# Antibody variants against small ribosomal subunit protein bS6

Target, bS6 from Alphaproteobacteria: MNKFEAVLLVSPEISNSQLNKELENFENLLANSKGKVINKENWGLKDLSFSIFNFKKAFYKYFQIEINGNEIKNLSKNLGQNDNILRHLFIRVEKHQELPTKLINEKE

Starting Fv, with heavy (HC) and light (LC) chains each numbered sequentially: VH: QVQLVQSGAEVKKPGSSVKVSCKASGYTFTDYSISWVRQAPGQGLEWMGRISLFKGNTNYAQKFQGRVTITADKSTSTAYMELSSLRSEDTAVYYCARRLRDPGSGAALGYWGQGTTVTVSS VL: QSVLTQPPSASGTPGQRVTISCSGSSSIIGSYDVNWYQQLPGTAPKLLIYDDDERPRGVPDRFSGSKSGTSASLAISGLQSEDEADYYCAARELSTGNLVFGGGIKLTVL

This is the structural model for those sequences.
Amino acid sequence: MNKFEAVLLVSPEISNSQLNKELENFENLLANSKGKVINKENWGLKDLSFSIFNFKKAFYKYFQIEINGNEIKNLSKNLGQNDNILRHLFIRVEKHQELPTKLINEKE
Amino acid sequence: QVQLVQSGAEVKKPGSSVKVSCKASGYTFTDYSISWVRQAPGQGLEWMGRISLFKGNTNYAQKFQGRVTITADKSTSTAYMELSSLRSEDTAVYYCARRLRDPGSGAALGYWGQGTTVTVSS
Amino acid sequence: QSVLTQPPSASGTPGQRVTISCSGSSSIIGSYDVNWYQQLPGTAPKLLIYDDDERPRGVPDRFSGSKSGTSASLAISGLQSEDEADYYCAARELSTGNLVFGGGIKLTVL
């Protein structure tokens, strides 16, 4: 089990109910890969510093996760099939950062 | 209205390759993924893979990994499926299909081409 | 492994309600939405149901879908002779994200 911090950038065009479903699907995918969510934060709708697929904003969701590092490639391939997930980032860490992050406290 | 028009029937020898085309119209081609699905005679539907023009990536079913290549030409709004090292069990009708909605989280295939019969025989 | 299972056949008489089943594991039916397709002889499949229970435009409301646990159902009320076709369930497999079809079920209208 390795520690990762993950960020999902989700399409700004989906409803809150669709967003919740996408996040549930991600957590189910993680559990199916014998990973677990340690903590999570909603960072909300944020401006992008550059467009992604012609969107200038995205919903940001942050996760602290534990999963076997050999599962990350499959996780990324699966997320790539989901057009509502504009981008994903996984960063391996030795320990999870303290919550809340400064991005929660950022002026929107 | 959305249309997917496929290339005509093909007869191929074992060991060769086939490339089937799927010309899309009636929507913004780059906003949707295209999937390829085949059906052998008397058999069920089998998903082969997809290309996302939106994200610019491809995914293939494990069974076809290494033999299938799915591409697209944005200037002609045409997707292609190429299957190499053909065998008799590759005899099937090959369909292209577009997902139902934008933006799409699901894999529901709302629009289908007419199908292309590929026969592999010596 | 994560295979969608359908009985090979079903039958009904005109005017009846029939229910067509689809079962799988929690990694296919329990995690992602189920879709249903109708295939008339010699034609391409047609989407009947998406998101477990939603109908595309042009699909009559006598077709309905449901899901409970690891099982999904397509119900056809007011059965008509033109409903004689093959019916496929489909869903994404959780581990790959790939679409998987059930084996199909032939519905005969007697």
């Amino acid at each position: 089990m390795n520690k990762f911090e993950a960020v999902l950038l989700v399409s700004p065009e989906i409803s809150n109910s669709q967003l919740n479903k996408e996040l549930e699907n991600f957590e189910n995918l993680l559990a199916n890969s014998k990973g677990k969510v340690i903590n999570k934060e909603n960072w909300g709708l944020k401006d992008l510093s550059f467009s992604i697929f012609n969107f200038k904003k995205a919903f940001y969701k942050y996760f602290q996760i534990e999963i076997n590092g050999n599962e990350i490639k499959n996780l990324s391939k699966n997320l790539g099939q989901n057009d509502n997930i504009l981008r994903h980032l996984f960063i391996r860490v030795e320990k999870h950062q303290e919550l809340p992050t400064k991005l929660i406290n950022e002026k929107e | 209205q959305v249309q997917l028009v496929q290339s005509g029937a093909e007869v191929k020898k074992p060991g060769s390759s086939v490339k089937v085309s799927c010309k899309a119209s009636g929507y913004t081609f780059t906003d949707y993924s295209i999937s390829w699905v085949r059906q052998a005679p008397g058999q069920g539907l089998e998903w082969m893979g997809r290309i996302s023009l939106f994200k610019g990536n491809t995914n293939y079913a494990q069974k076809f990994q290494g033999r299938v290549t799915i591409t697209a030409d944005k200037s002609t709004s045409t997707a292609y499926m190429e299957l190499s090292s053909l065998r008799s069990e590759d005899t099937a009708v090959y369909y292209c299909a577009r997902r139902l909605r934008d933006p799409g989280s699901g894999a529901a295939l709302g629009y289908w081409g007419q199908g292309t019969t590929v026969t592999v025989s010596s | 492994q994560s295979v969608l299972t359908q009985p090979p056949s079903a039958s009904g008489t005109p005017g009846q309600r029939v229910t067509i089943s689809c079962s799988g594991s929690s990694s296919i039916i329990g995690s992602y939405d189920v879709n249903w397709y109708q295939q008339l002889p010699g034609t391409a499949p047609k989407l009947l149901i998406y998101d477990d229970d939603e109908r595309p435009r042009g699909v009559p409301d006598r077709f309905s879908g449901s899901k409970s646990g690891t099982s999904a159902s397509l119900a056809i009320s007011g059965l008509q002779s033109e409903d004689e076709a093959d019916y496929y369930c489909a869903a994404r497999e959780l581990s790959t994200g790939n679409l998987v079809f059930g084996g199909g079920i032939k519905l005969t209208v007697l």

All structures and outcomes here are computed predictions, not measurements.

## Contacts at target N25 and around G80 to D83

Trial 1. LC Y32 rests against N25 in a target helix. What does LC Y32→E do?

Result: It brings a large predicted loss, so the starting design remains the incumbent, the best design so far. The variant has no reliable bound model. Glutamate probably cannot replace the broad face that the ring offers to target N25.

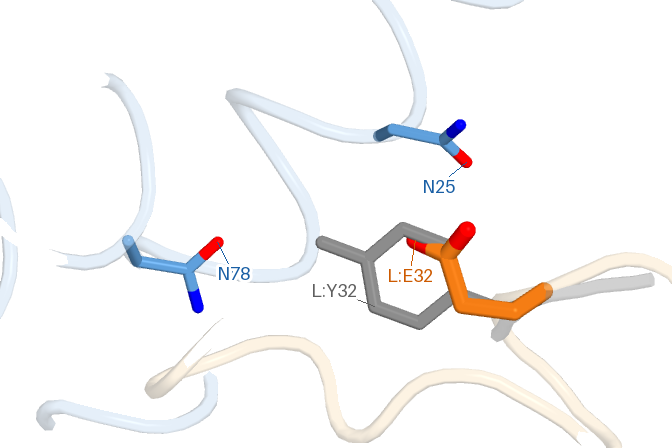
LC Y32→E is overlaid on the earlier pose, with the old side chain gray, the new one orange, and target N25 and N78 blue. Throughout, dashed lines are the polar contacts of just the one model drawn; only those that persist from model to model count as bonds in the text.

Trial 2. HC N57, in CDR-H2, hydrogen-bonds to the backbone of target G80. How does HC N57→R fare?

Result: It is predicted to be very damaging, and the binder's placement becomes uncertain. A backbone partner demands precise spacing, which a short amide likely meets better than a long arginine.

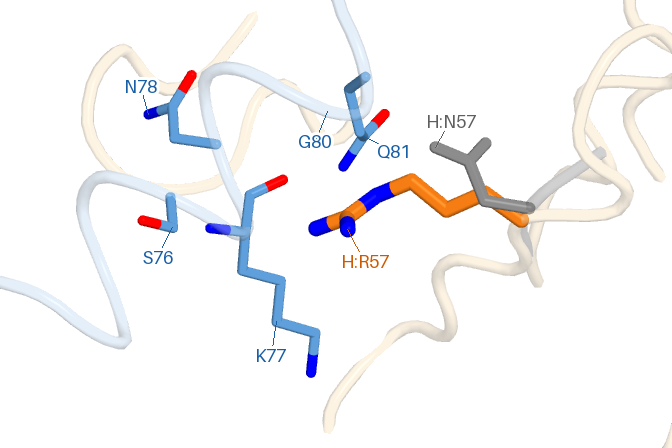
HC N57→R is overlaid on the earlier pose near target K77, G80 and Q81.

Trial 3. HC R50 lies against target Q81 and forms a salt bridge with D83, while HC N57 holds the target G80 backbone. What follows from HC R50→Q + HC N57→E?

Result: The modelled interaction gets much weaker, with no dependable structure. Removing a positive charge and adding a negative one near target D83 is a plausible cause, though the two mutations cannot be separated.

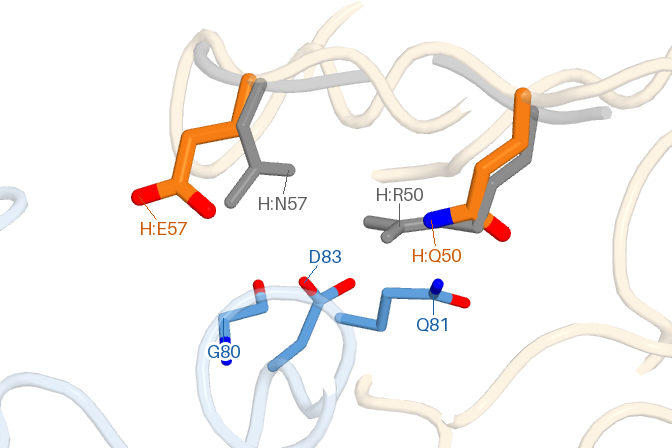
HC R50→Q + HC N57→E appear with target G80, Q81 and D83.

Trial 4. HC S33, in CDR-H1, only grazes target D83. What is the effect of HC S33→G?

Result: It is computed to be strongly unfavorable, and no convincing complex emerges. So light a contact does not explain this, although glycine removes a possible hydrogen-bond donor and may loosen the loop.

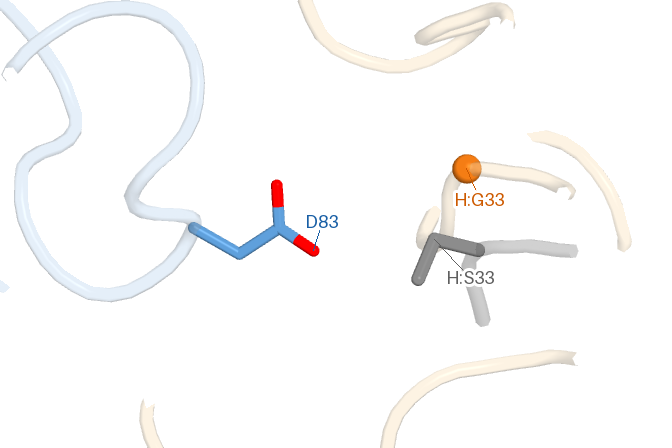
HC S33→G is shown beside target D83.

Trial 5. HC F54 nestles against target F53, F55, D83 and L86, and the LC G97 backbone hydrogen-bonds to target Q81. How does HC F54→N + LC G97→K compare?

Result: The predicted loss is large, and the binding geometry is unresolved. Asparagine may leave a mostly hydrophobic patch uncovered, lysine may distort CDR-L3, or both.

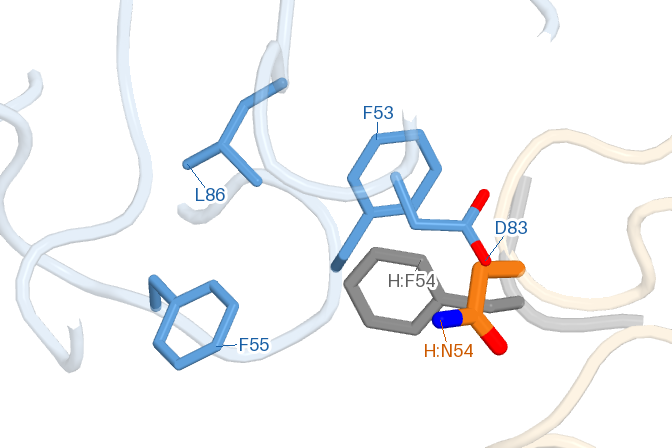
HC F54→N is overlaid on the earlier pose with target F53, F55, D83 and L86.

Trial 6. HC P103, in CDR-H3, brushes target S11, E13, I14 and N84. What happens with HC P103→Y?

Result: It is predicted to be very harmful. There is no trustworthy model to inspect, but tyrosine may be too bulky for the space between these target loops.

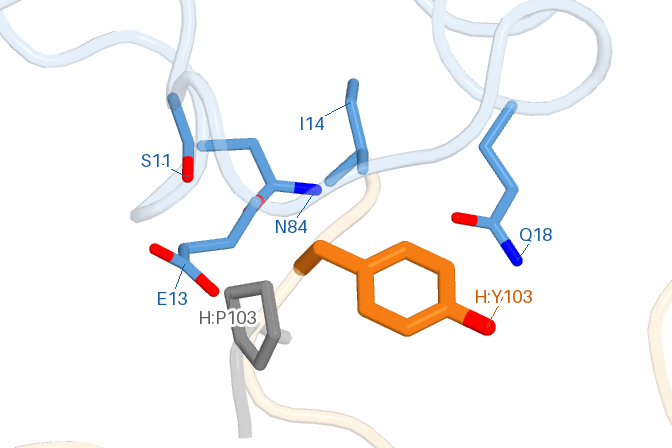
HC P103→Y is shown among target S11, E13, I14, Q18 and N84.

Trial 7. HC N57→L replaces the amide bonded to target G80 with a nonpolar group of similar size. How does the design respond?

Result: The modelled interaction gets far weaker, with no settled pose, and the start is still the incumbent. Alongside the arginine variant, this suggests the position needs both short reach and hydrogen bonding.

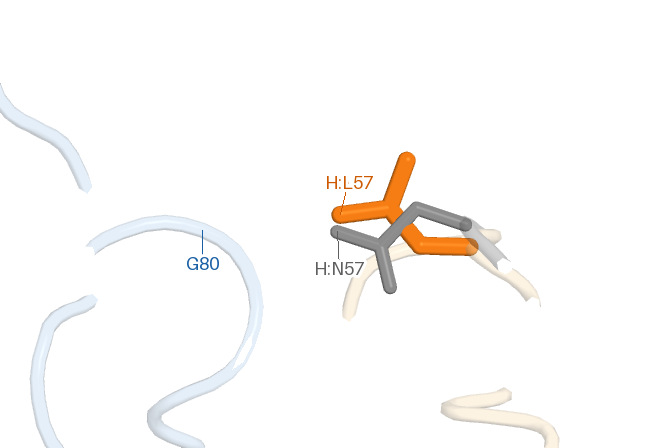
HC N57→L is shown beside target G80.

## The aromatic loop at target F53 and F55

Trial 8. HC D102, in CDR-H3, has no stable contact with the target. What does the charge reversal HC D102→R do?

Result: It is predicted to be advantageous and becomes the incumbent. The arginine lies against target F55, and its charge probably suits nearby E13 better. Hydrogen bonds appear from HC D31 to target N54, HC R50 to the target Q81 backbone, and HC R99 to target N84. Meanwhile, LC G97 and N98 release target Q81, and LC L94 leaves target N32.

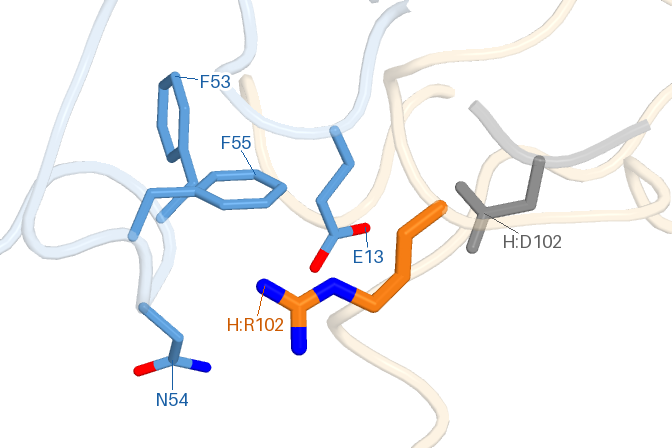
HC D102→R appears with target E13, F53, N54 and F55.

Trial 9. HC F54 now sits against target F53 and D83. What comes of adding a hydroxyl through HC F54→Y?

Result: It is computed to be unfavorable and is not kept. Tyrosine retains the packing and hydrogen-bonds to target D83, but HC R50 stops packing against target Q81. The new bond may not repay the cost of accommodating the hydroxyl.

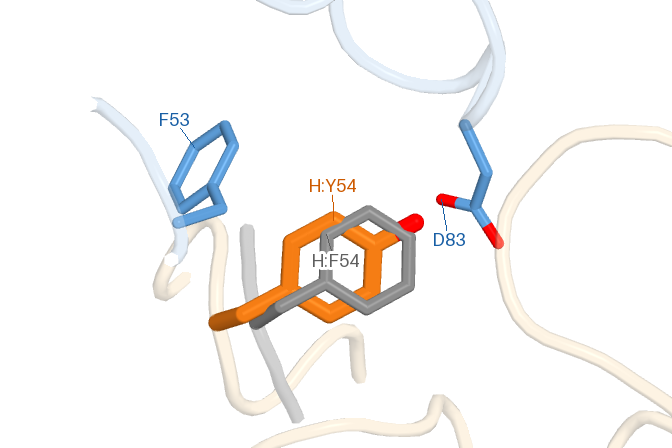
HC F54→Y is shown with target F53 and D83.

## The light chain along the target helices

Trial 10. LC R92, in CDR-L3, makes only glancing contact with target E22 and N82 in the incumbent. How does LC R92→Q fare?

Result: It is a predicted loss, so arginine stays. Glutamine finds no lasting partner, HC S52 replaces HC S33 in bonding to target D83, and HC R50 loses its packing against target Q81. Arginine's length or charge may matter more than its faint contacts suggest.

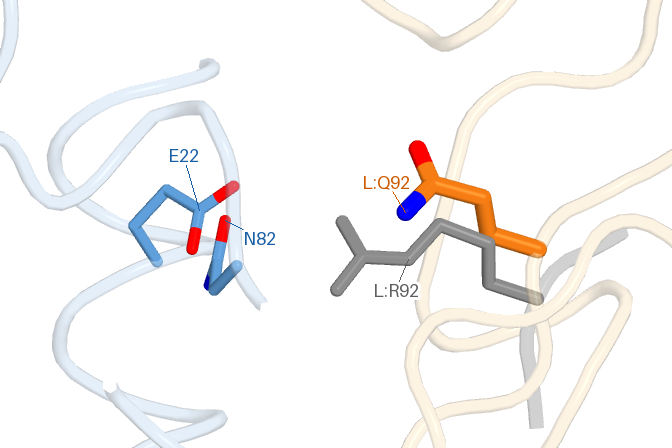
LC R92→Q is shown near target E22 and N82.

Trial 11. LC S31, in CDR-L1, hydrogen-bonds through its backbone to target N25. What does LC S31→H change?

Result: The modelled interaction gets weaker, and the incumbent stands. Histidine keeps the backbone bond and adds packing and a hydrogen bond with target N28, while LC L94 loses target N25. The larger side chain may disturb how the neighboring loop meets the helix.

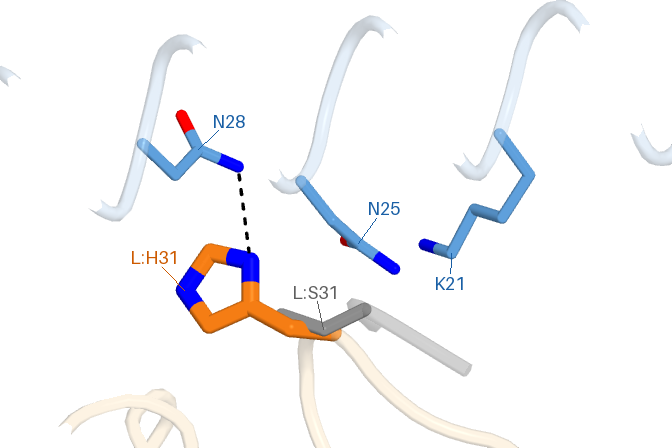
LC S31→H appears with target K21, N25 and N28.

Trial 12. The LC S95 backbone hydrogen-bonds to target N78, and LC T96 skims target N78 and Q81. What follows from LC S95→N + LC T96→S?

Result: The pair is predicted to be helpful and joins the incumbent. LC N95 keeps the backbone bond and reaches target N32, packing and hydrogen-bonding there, while LC S96 stays peripheral. Pairing of the two amides is a plausible reason, but neither mutation is tested alone.

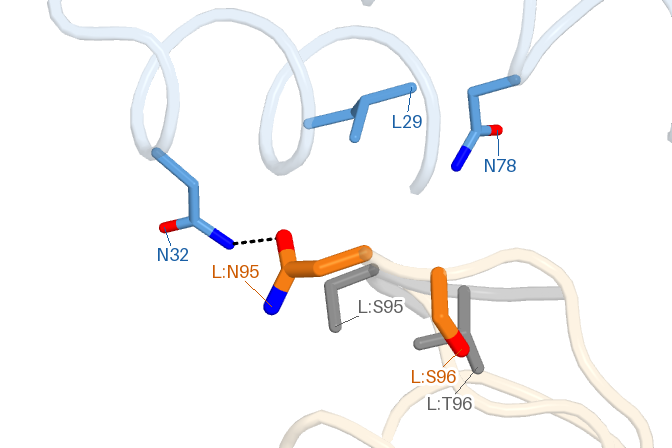
LC S95→N + LC T96→S appear with target L29, N32 and N78.

Trial 13. LC D51, in CDR-L2, hydrogen-bonds to target Q18. LC R92 now bonds to the target N78 backbone and leans on N82. How does LC D51→Y + LC R92→G compare?

Result: It is predicted to be severely damaging and is dropped. Tyrosine trades the target Q18 bond for packing, and glycine makes no steady contact. LC D52 gains a salt bridge to target K21, but HC K55 loses target L79 and L86, and HC R50 its packing against target Q81. These distant changes suggest that the whole Fv shifts.

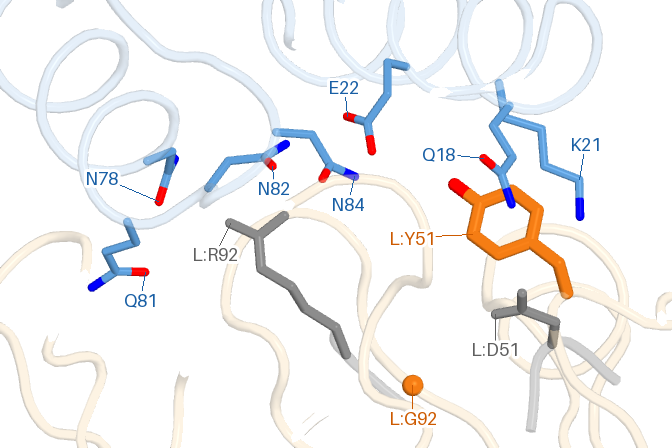
LC D51→Y + LC R92→G appear with target Q18, K21, N78 and N82.

## The heavy-chain loops and their light-chain neighbors

Trial 14. HC F54 still contacts target F53 and D83. What does HC F54→Y do with the altered CDR-L3 in place?

Result: It is again computed to be unfavorable, so phenylalanine stays. The ring keeps its partners without adding a hydrogen bond, and HC R50 loses both its target Q81 packing and its D83 salt bridge. In both backgrounds, the hydroxyl seems to unsettle HC R50.

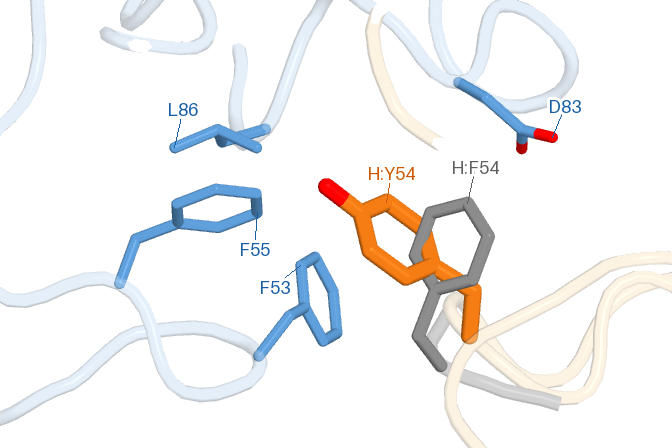
HC F54→Y is shown with target F53, F55, D83 and L86.

Trial 15. HC P103 now rests against target F55 and D83, with a backbone hydrogen bond to target S11. What happens with HC P103→T?

Result: The modelled interaction gets stronger, making this the incumbent. Threonine packs against target S11 and hydrogen-bonds to S11 and E13. HC K55 trades packing at target L86 for G80, while the bonds from HC D31 to target N54 and HC R99 to target N84 disappear. A compact polar side chain probably reaches partners that proline cannot, without tyrosine's bulk.

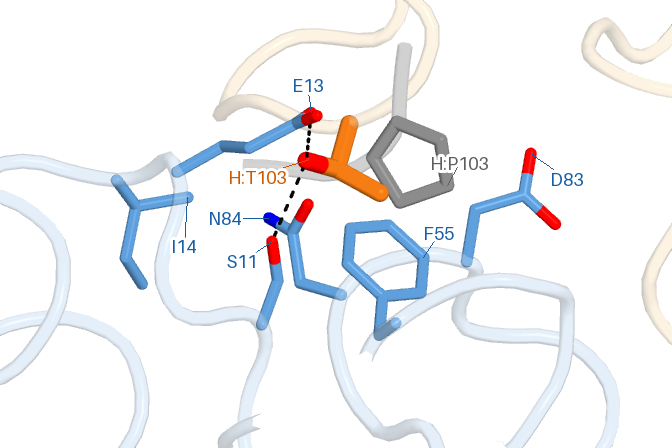
HC P103→T appears with target S11, E13, F55 and D83.

Trial 16. HC N59 touches target Q81. LC L94 spans target N25, N28 and L29, and its backbone bonds to target N78. What is the effect of HC N59→T + LC L94→V?

Result: A large predicted loss leaves the incumbent in place. Threonine still meets target Q81, but valine retains only target L29. HC R50 loses its target Q81 packing and D83 salt bridge, HC S52 bonds to target D83, and LC R92 trades target N82 packing for a salt bridge to E22. Valine may be too short to cover the helix, though its share is not isolated.

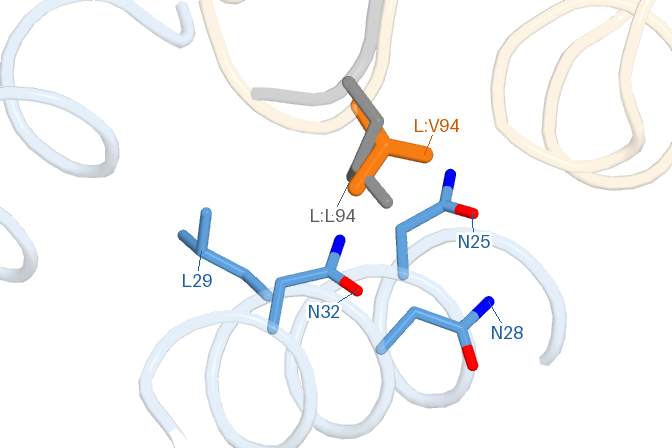
LC L94→V is shown with target N25, N28, L29 and N32.

Trial 17. The HC G104 backbone hydrogen-bonds to target N84, while LC R92 both packs against and bonds to target N82. How does HC G104→R + LC R92→N fare?

Result: It is predicted to be harmful and is set aside. HC R104 meets target Q18 instead of N84, and LC N92 has no steady partner. Among other shifts, HC N59 gains a bond to the target K77 backbone, but HC R102 leaves target F55 and HC T103 loses its bond to target S11. A reshaped CDR-H3, the loss of LC R92, or both could be responsible.

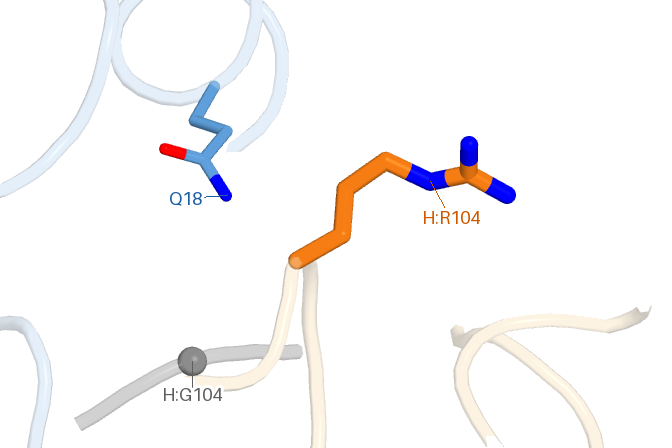
HC G104→R is shown near target Q18, with the old binder overlaid on the new pose.

Trial 18. HC S105 lightly contacts target Q18, E22 and N84, and the LC S31 backbone bonds to target N25. What does HC S105→H + LC S31→L do?

Result: It is computed to be strongly unfavorable and is not kept. Histidine lies against target Q18 and K21, and the LC L31 backbone bonds to target K21 instead of N25. LC L94 loses its bond to target N78, and LC R92 exchanges target N82 packing for an E22 salt bridge. Added bulk at either site may displace the light chain along the helix.

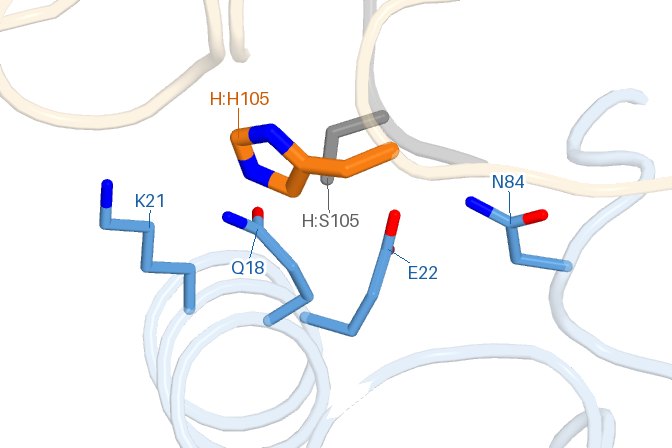
HC S105→H appears with target Q18, K21, E22 and N84.

## The whole interface

The best design is the incumbent from trial 15, carrying HC D102→R + HC P103→T + LC S95→N + LC T96→S. It is a large predicted gain over the start, and its interface is modelled with confidence.

Its sequence: VH: QVQLVQSGAEVKKPGSSVKVSCKASGYTFTDYSISWVRQAPGQGLEWMGRISLFKGNTNYAQKFQGRVTITADKSTSTAYMELSSLRSEDTAVYYCARRLRRTGSGAALGYWGQGTTVTVSS VL: QSVLTQPPSASGTPGQRVTISCSGSSSIIGSYDVNWYQQLPGTAPKLLIYDDDERPRGVPDRFSGSKSGTSASLAISGLQSEDEADYYCAARELNSGNLVFGGGIKLTVL

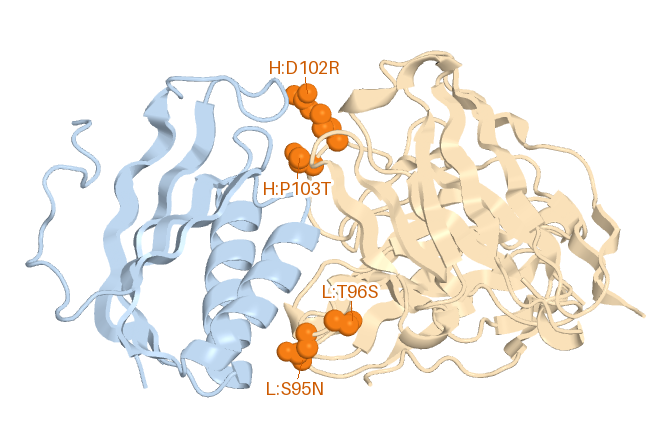
The final complex shows the target in pale blue and the binder in pale orange, with side chains that differ from the start as orange spheres.

The predictions favor a polar grip on target L79 to I85. HC R50 and R99 supply positive charge to target D83, and HC S33 adds a hydroxyl. HC K55 and the short amide of HC N57 bond to the target backbone. Beside them, HC F54 offers target F53 a plain aromatic ring.

In CDR-H3, they favor arginine at HC 102, which covers target F55 and forms a salt bridge with E13, and a small hydroxyl side chain at HC 103 for target S11 and E13. Along the helices, they favor tyrosine at LC 32 and a small residue at LC 31 for target N25, with arginine at LC 92 near target N82. Paired mutations also point, less directly, to leucine at LC 94 and an amide at LC 95.

They disfavor acidic replacements at LC 32 or near target D83, glycine at HC 33, bulk at HC 103 or LC 31, and shortening LC R92. An extra hydrogen bond, as with tyrosine at HC 54 or histidine at LC 31, can still come with a predicted loss when neighboring contacts give way.